The target is a bacterial Phage-Barnase-EndoU-ColicinE5/D-RelE like nuclease 2 domain-containing protein.

Target sequence: MILGIAHSINAVPIRLTDERWEHILDSHPELASYRETILDAIENPDYILASRRGALSAVVVLGRKAFLHVFYVEKSPRDGFILSAYLEEKMDKTKIVWRKENQEE

Starting nanobody, numbered sequentially along the chain: EVQLLESGGGEVQPGGSLRLSCAASGFDLEDSIMHWYRQAPGKQREWVSTITGDNGTTYAESVKGRFTISRDNAKNTLYLQMSSLRAEDTAVYYCARSLSGGSDEFVWGQGTLVTVKP

Computed backbone of the complex, before any changes:
Amino acid sequence: MILGIAHSINAVPIRLTDERWEHILDSHPELASYRETILDAIENPDYILASRRGALSAVVVLGRKAFLHVFYVEKSPRDGFILSAYLEEKMDKTKIVWRKENQEE
Amino acid sequence: EVQLLESGGGEVQPGGSLRLSCAASGFDLEDSIMHWYRQAPGKQREWVSTITGDNGTTYAESVKGRFTISRDNAKNTLYLQMSSLRAEDTAVYYCARSLSGGSDEFVWGQGTLVTVKP
Repeated sequence: MILGIAHSINAVPIRLTDERWEHILDSHPELASYRETILDAIENPDYILASRRGALSAVVVLGRKAFLHVFYVEKSPRDGFILSAYLEEKMDKTKIVWRKENQEE
Repeated sequence: EVQLLESGGGEVQPGGSLRLSCAASGFDLEDSIMHWYRQAPGKQREWVSTITGDNGTTYAESVKGRFTISRDNAKNTLYLQMSSLRAEDTAVYYCARSLSGGSDEFVWGQGTLVTVKP
């Protein structure tokens, strides 16, 4: 079951399935209230980082030391899906492949 | 060295209250993603609550409305205020700092036992 669809910065529809949502909550139960925030991060990231095996991480700054990472794949120009999400105290700036304009460095 | 030391556990009657403390050293709590977990006898460790550096708080459904996570940055101490305690809240309670959410790297305290007795 598809719980939501967000369009990436490349206009690729990125699906959040109930199976992937359950997997996120199994590992990161603290994200239970973040489903809409996760979908919004795909559409309006502050940064996108390169990740393993061609995957991407959409990153949103929630606070000084609170970064939401949403790990996703663009399988084709018309299909993608969310693999995972988690909170971090930092991000690896060396992996940035896209950033929102007018952000401070 | 990063350390977490829990205290405040004990025996209480159903409906009672306790406040757990977690003294942190080696890092600033203010900037950290901190959690409370618990482990009841014979069960897997389960998440209870989280507080982030931006003071966002979240709670497991089983404790929502009864438990409150907070911190005192001046004392570098994390708290869990527990009220309306039930028998199923009996567990060893652990505080934890998330080092990396992507790889599930945590620093754990030693735990403090809470027993809710009829």

Every structure and effect described here comes from a computer model's assessment of the interface, and none is measured.

## D54M in CDR2

The first mutant, D54M, is predicted to bind more tightly than the starting design. The aspartate only grazes the target's L62, G63 and A66, whereas methionine settles against L62 and G63. Backbone hydrogen bonds also rearrange, with the binder's L99 gaining one, I33 losing one and G101 changing partners. Taking a charge away from this nonpolar patch is the likely benefit. This mutant becomes the parent, the design on which further swaps are made.

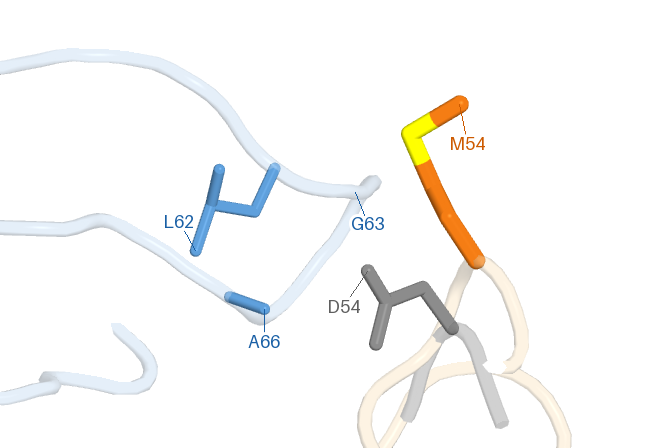
D54M, with the old side chain in gray, the new one in orange and target residues L62, G63 and A66 in blue. In every panel, a dashed line is a polar contact in that particular model; only those that persist from model to model count as bonds in the text.

## G56I in CDR2

G56I is predicted to weaken binding sharply. The glycine has no lasting contact with the target, and the mutant cannot be placed reliably, so contacts offer no explanation. The loop may need glycine's flexibility or small size.

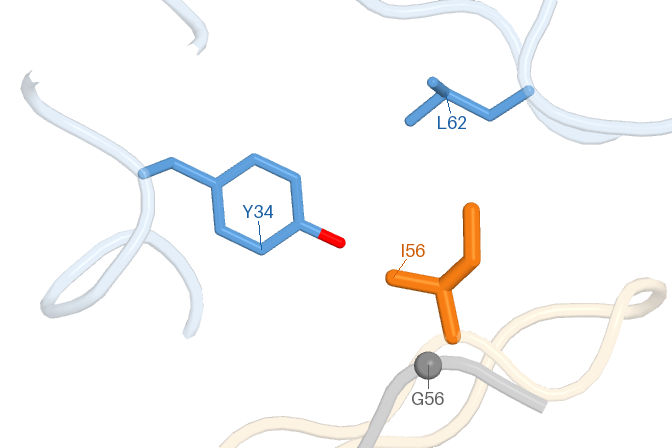
G56I near the target's Y34 and L62.

## S98R in CDR3

With S98R, the nanobody is predicted to bind more tightly. Serine only brushes the target's E89. Arginine reaches another part of the target, where it hydrogen-bonds to H28 and the S27 backbone, lies against H28 and forms a salt bridge with E30. Several other contacts shift too, but a longer side chain probably helps by spanning a gap that serine cannot. S98R joins D54M in the parent.

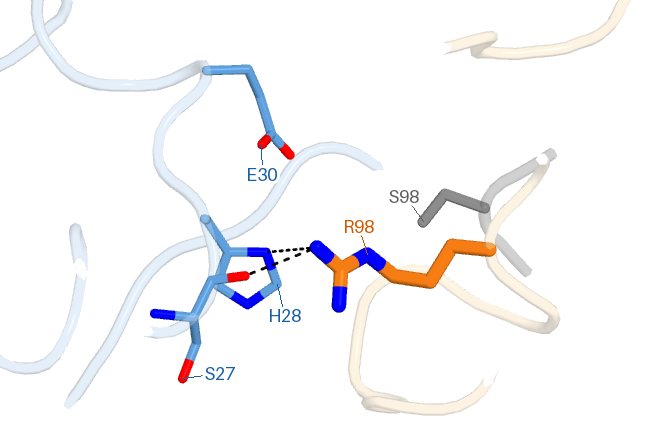
S98R with the target's S27, H28 and E30, the old binder overlaid on the new pose.

## D31W in CDR1

The D31W mutant is predicted to bind more weakly than the parent. Aspartate rests against the target's K65, and tryptophan touches both R64 and K65. Both are positively charged, so the added surface probably fails to make up for losing a complementary negative charge.

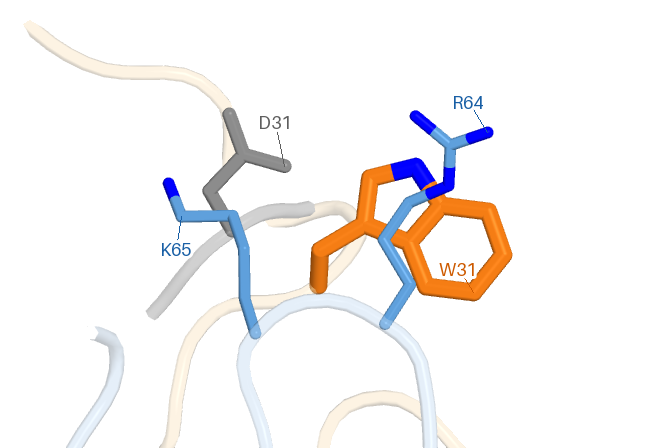
D31W beside the target's R64 and K65.

## G101W in CDR3

Predicted binding is far weaker with G101W. In the parent, the glycine backbone hydrogen-bonds to the target's E88, while the mutant yields no trustworthy arrangement of the complex. A backbone this close to the target may leave no room for a bulky ring.

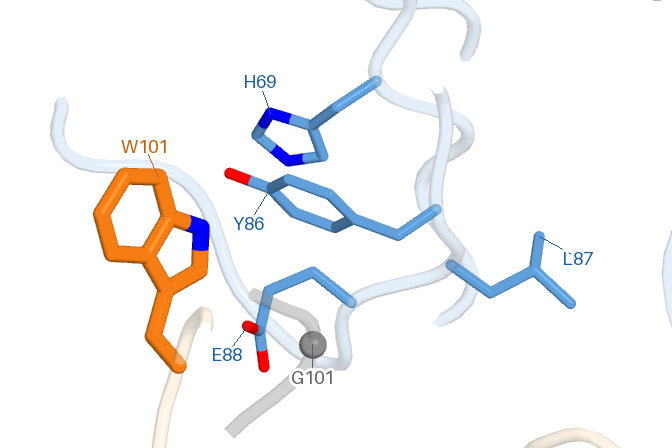
G101W overlaid on the parent's pose, with the target's H69, Y86, L87 and E88.

## T50V in CDR2

T50V is predicted to weaken binding greatly. Threonine and valine both sit against the target's E30, so the contacts do not account for the drop. The two are nearly the same shape, but valine has a methyl in place of the hydroxyl, which suggests that a polar group matters beside this glutamate.

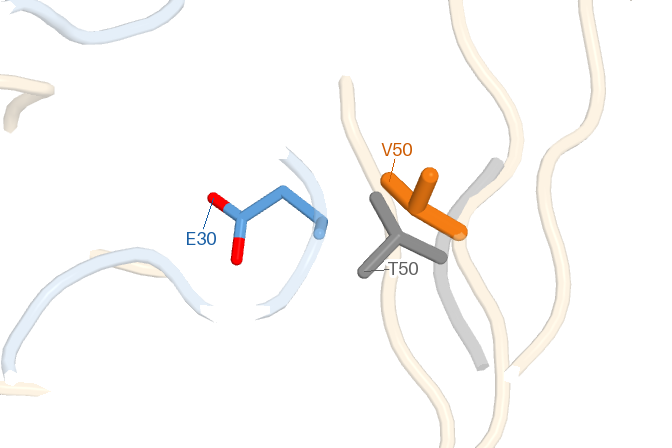
T50V next to the target's E30.

## G102P in CDR3

G102P leaves predicted binding about the same. Glycine skims the target's Y86 and E88, and proline makes fuller contact with Y86. The loop appears to tolerate a rigid residue here without profiting from it, and the parent keeps its glycine.

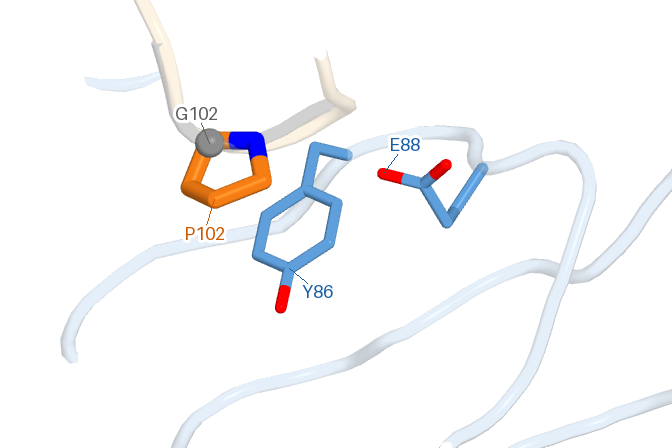
G102P with the target's Y86 and E88.

## T52D in CDR2

The T52D swap is predicted to weaken binding. Threonine makes only glancing contact with the target's L87, and aspartate finds a hydrogen bond to the target's Y34. The binder's own E30 also gains a salt bridge to the target's R64, but the binder's H35 and R98 lose their contacts with the target's E30. Those losses, or the cost of a charge near nonpolar residues, may outweigh the new bonds.

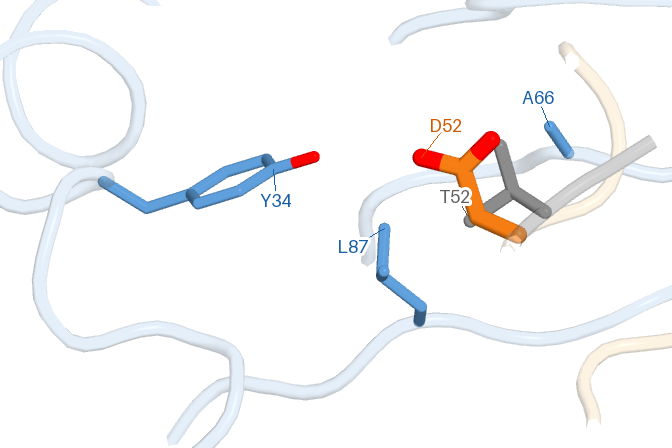
T52D among the target's Y34, A66 and L87.

## T50A in CDR2

The T50A mutant is predicted to bind more weakly. Alanine hardly reaches the target's E30, where threonine sits snugly, and the binder's R98 loses its salt bridge to that glutamate. Alanine and valine both lack the hydroxyl. Valine may fare worse because it also presses a nonpolar group against the charge.

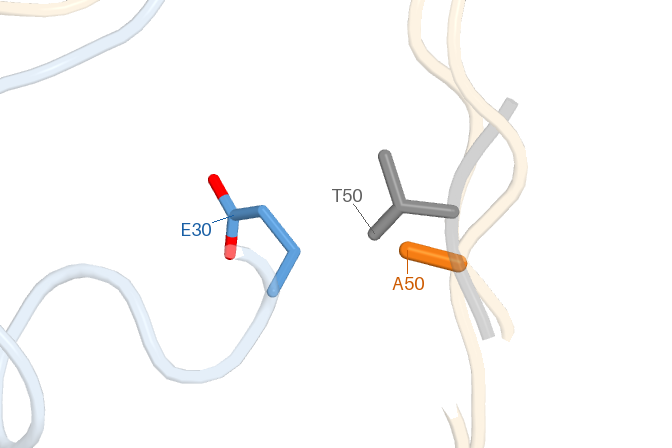
T50A next to the target's E30.

## M54V in CDR2

M54V makes little difference to predicted binding. Methionine's contact with the target's G63 gives way to a light touch on G63 and A66, and the binder's G101 gains a backbone hydrogen bond to the target's H28. This fits the idea that being uncharged matters more here than side chain length. Methionine stays in the parent.

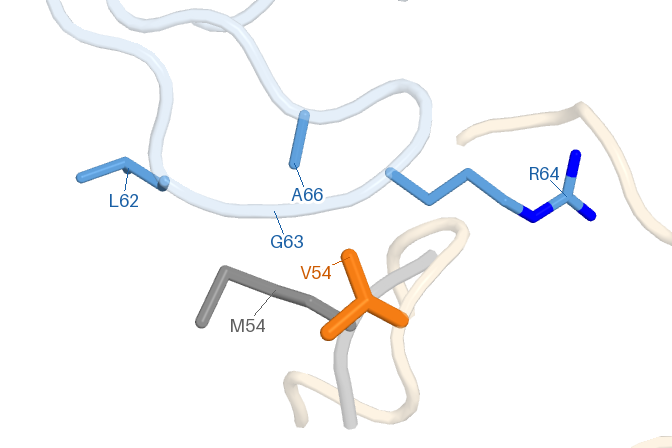
M54V with the target's L62, G63, R64 and A66.

## T50Y in CDR2

With T50Y, the nanobody is predicted to bind far more weakly. Threonine fits against the target's E30, but the tyrosine mutant has no dependable pose to inspect. Tyrosine does carry a hydroxyl, though on a ring that is probably too large for this spot.

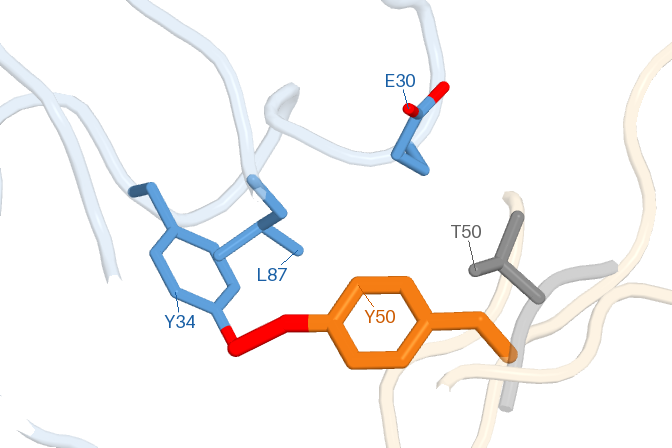
T50Y with the target's E30, Y34 and L87.

## I33F in CDR1

I33F is predicted to weaken binding. Isoleucine lies across the target's L87, E88 and E89, with a backbone hydrogen bond to E89. Phenylalanine keeps all of this and adds the target's A66, so lost contacts are not the cause. Its rigid ring may fit the space less comfortably.

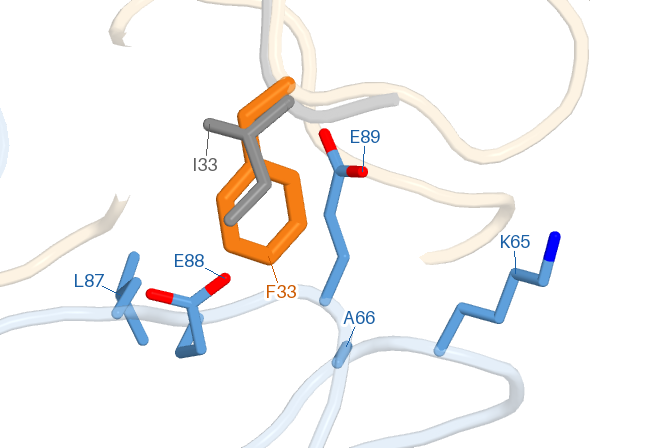
I33F with the target's K65, A66, L87, E88 and E89.

## R98M in CDR3

The R98M mutant is predicted to bind about as tightly as the parent. Methionine gives up arginine's bonds to the target's S27, H28 and E30 and leans on L87 instead. Elsewhere in the binder, D28 and L99 gain backbone hydrogen bonds while I33 and G101 lose theirs. Positive charge therefore seems optional, as a long nonpolar side chain finds a comparable fit. The parent retains arginine.

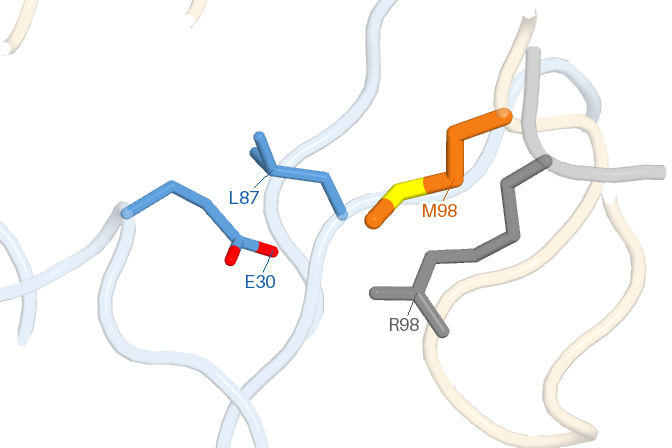
R98M with the target's E30 and L87, the old binder overlaid on the new pose.

## G101N in CDR3

G101N is predicted to weaken binding severely. Asparagine preserves the backbone hydrogen bond to the target's E88 and even nestles against that residue, while the binder's R98 loses its packing against the target's H28. These small changes hardly explain so large a drop. Together with G101W, they suggest that the loop needs a shape or a close approach that glycine best allows.

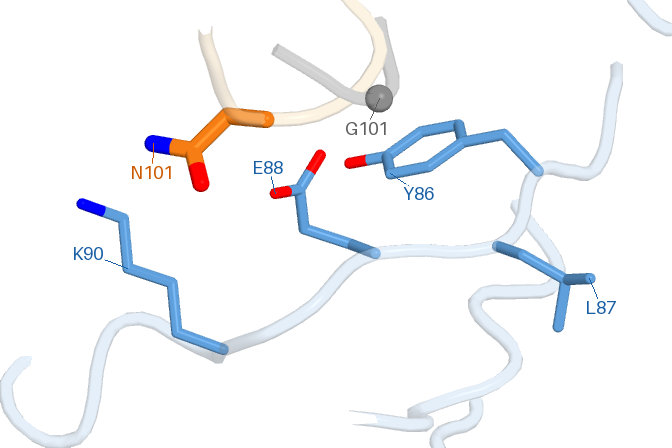
G101N with the target's Y86, L87, E88 and K90.

## I33K in CDR1

Much weaker binding is predicted for I33K. Lysine might look like a good partner for the target's E88 and E89, but the model finds no convincing way to seat this mutant. Isoleucine's contact with those residues and L87 probably depends on a compact, nonpolar shape that a flexible, charged side chain cannot supply.

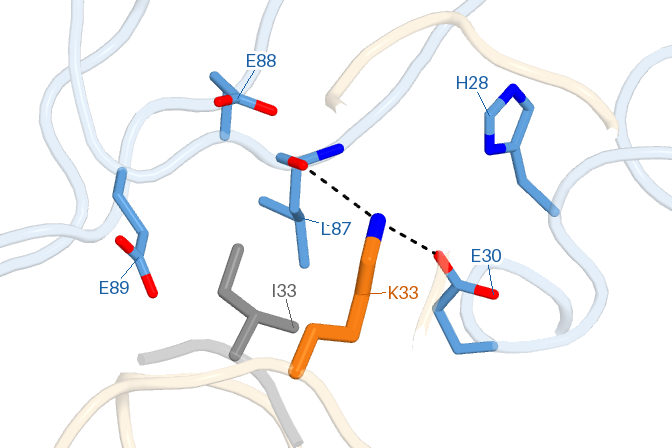
I33K with the target's H28, E30, L87, E88 and E89.

## T52L in CDR2

T52L is predicted to strengthen binding. Where threonine scarcely meets the target's L87, leucine tucks against the target's L62 and A66. The binder's D28 and G101 gain backbone hydrogen bonds to the target's K65 and H28, respectively, although R98 loses its salt bridge. The contrast with T52D suggests that this patch rewards nonpolar contact. T52L is carried into the parent.

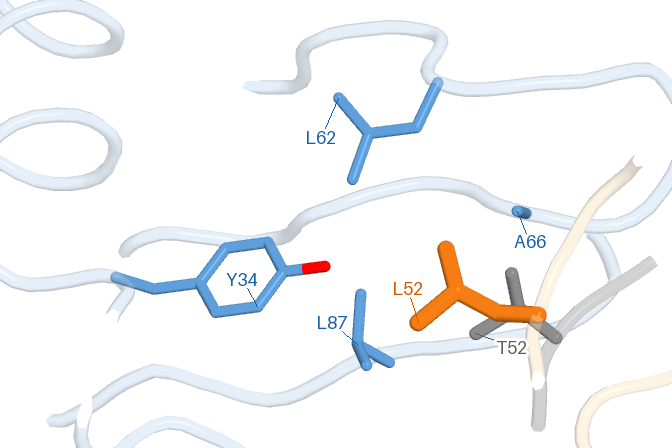
T52L among the target's Y34, L62, A66 and L87.

## M54D in CDR2

M54D, which restores the starting aspartate, is predicted to weaken binding. In this parent, methionine has no persistent target contact, and aspartate only skirts the target's L62, G63 and R64. The binder's R98 regains its salt bridge, but its D28, E30 and S32 all lose hydrogen bonds to the target's K65. Methionine's advantage again seems to lie in avoiding aspartate, which may here unsettle the neighboring CDR1 loop.

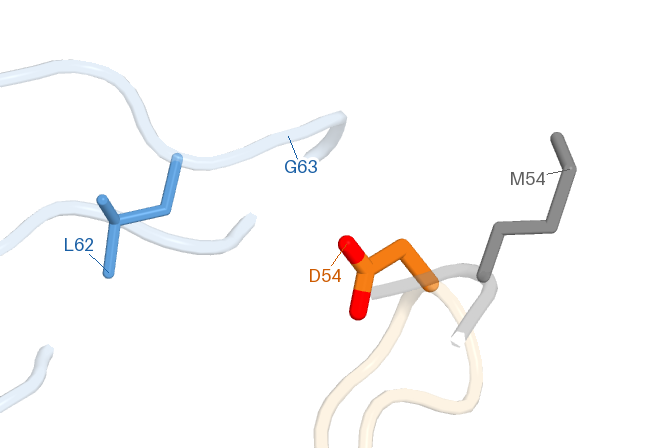
M54D near the target's L62 and G63.

## What this target wants from a binder

The best design carries T52L, D54M and S98R, and is predicted to bind far more tightly than the starting nanobody, with a confidently modelled interface.

Final sequence: EVQLLESGGGEVQPGGSLRLSCAASGFDLEDSIMHWYRQAPGKQREWVSTILGMNGTTYAESVKGRFTISRDNAKNTLYLQMSSLRAEDTAVYYCARRLSGGSDEFVWGQGTLVTVKP

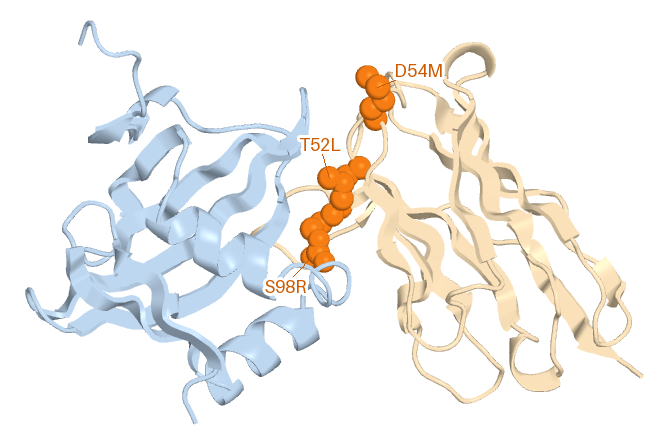
The whole final complex, with the target in pale blue, the binder in pale orange and the side chains that differ from the start as orange spheres.

Along the target's L87 to E89, the predictions favor a close fit. The binder's I33 supplies a branched nonpolar side chain, G101 brings the backbone within hydrogen-bonding distance, and R97 forms a salt bridge with E89. Around the target's S27 to E30, where the binder's H35 and W47 also make contact, they favor a small, polar threonine at position 50 and a long side chain, arginine or methionine, at 98.

By the target's L62, G63 and A66, the preference is nonpolar: leucine at binder position 52, and methionine or valine at 54. The target's basic R64 and K65 are met by a polar CDR1, with aspartate preferred at 31 and hydrogen bonds from the binder's D28, E30 and S32.

The predictions argue against aspartate at binder positions 52 and 54, lysine at 33, aromatic rings at 31, 33 and 50, and losing the hydroxyl of T50. They also favor leaving the binder's G56 and G101 as glycines, whereas G102 tolerates proline.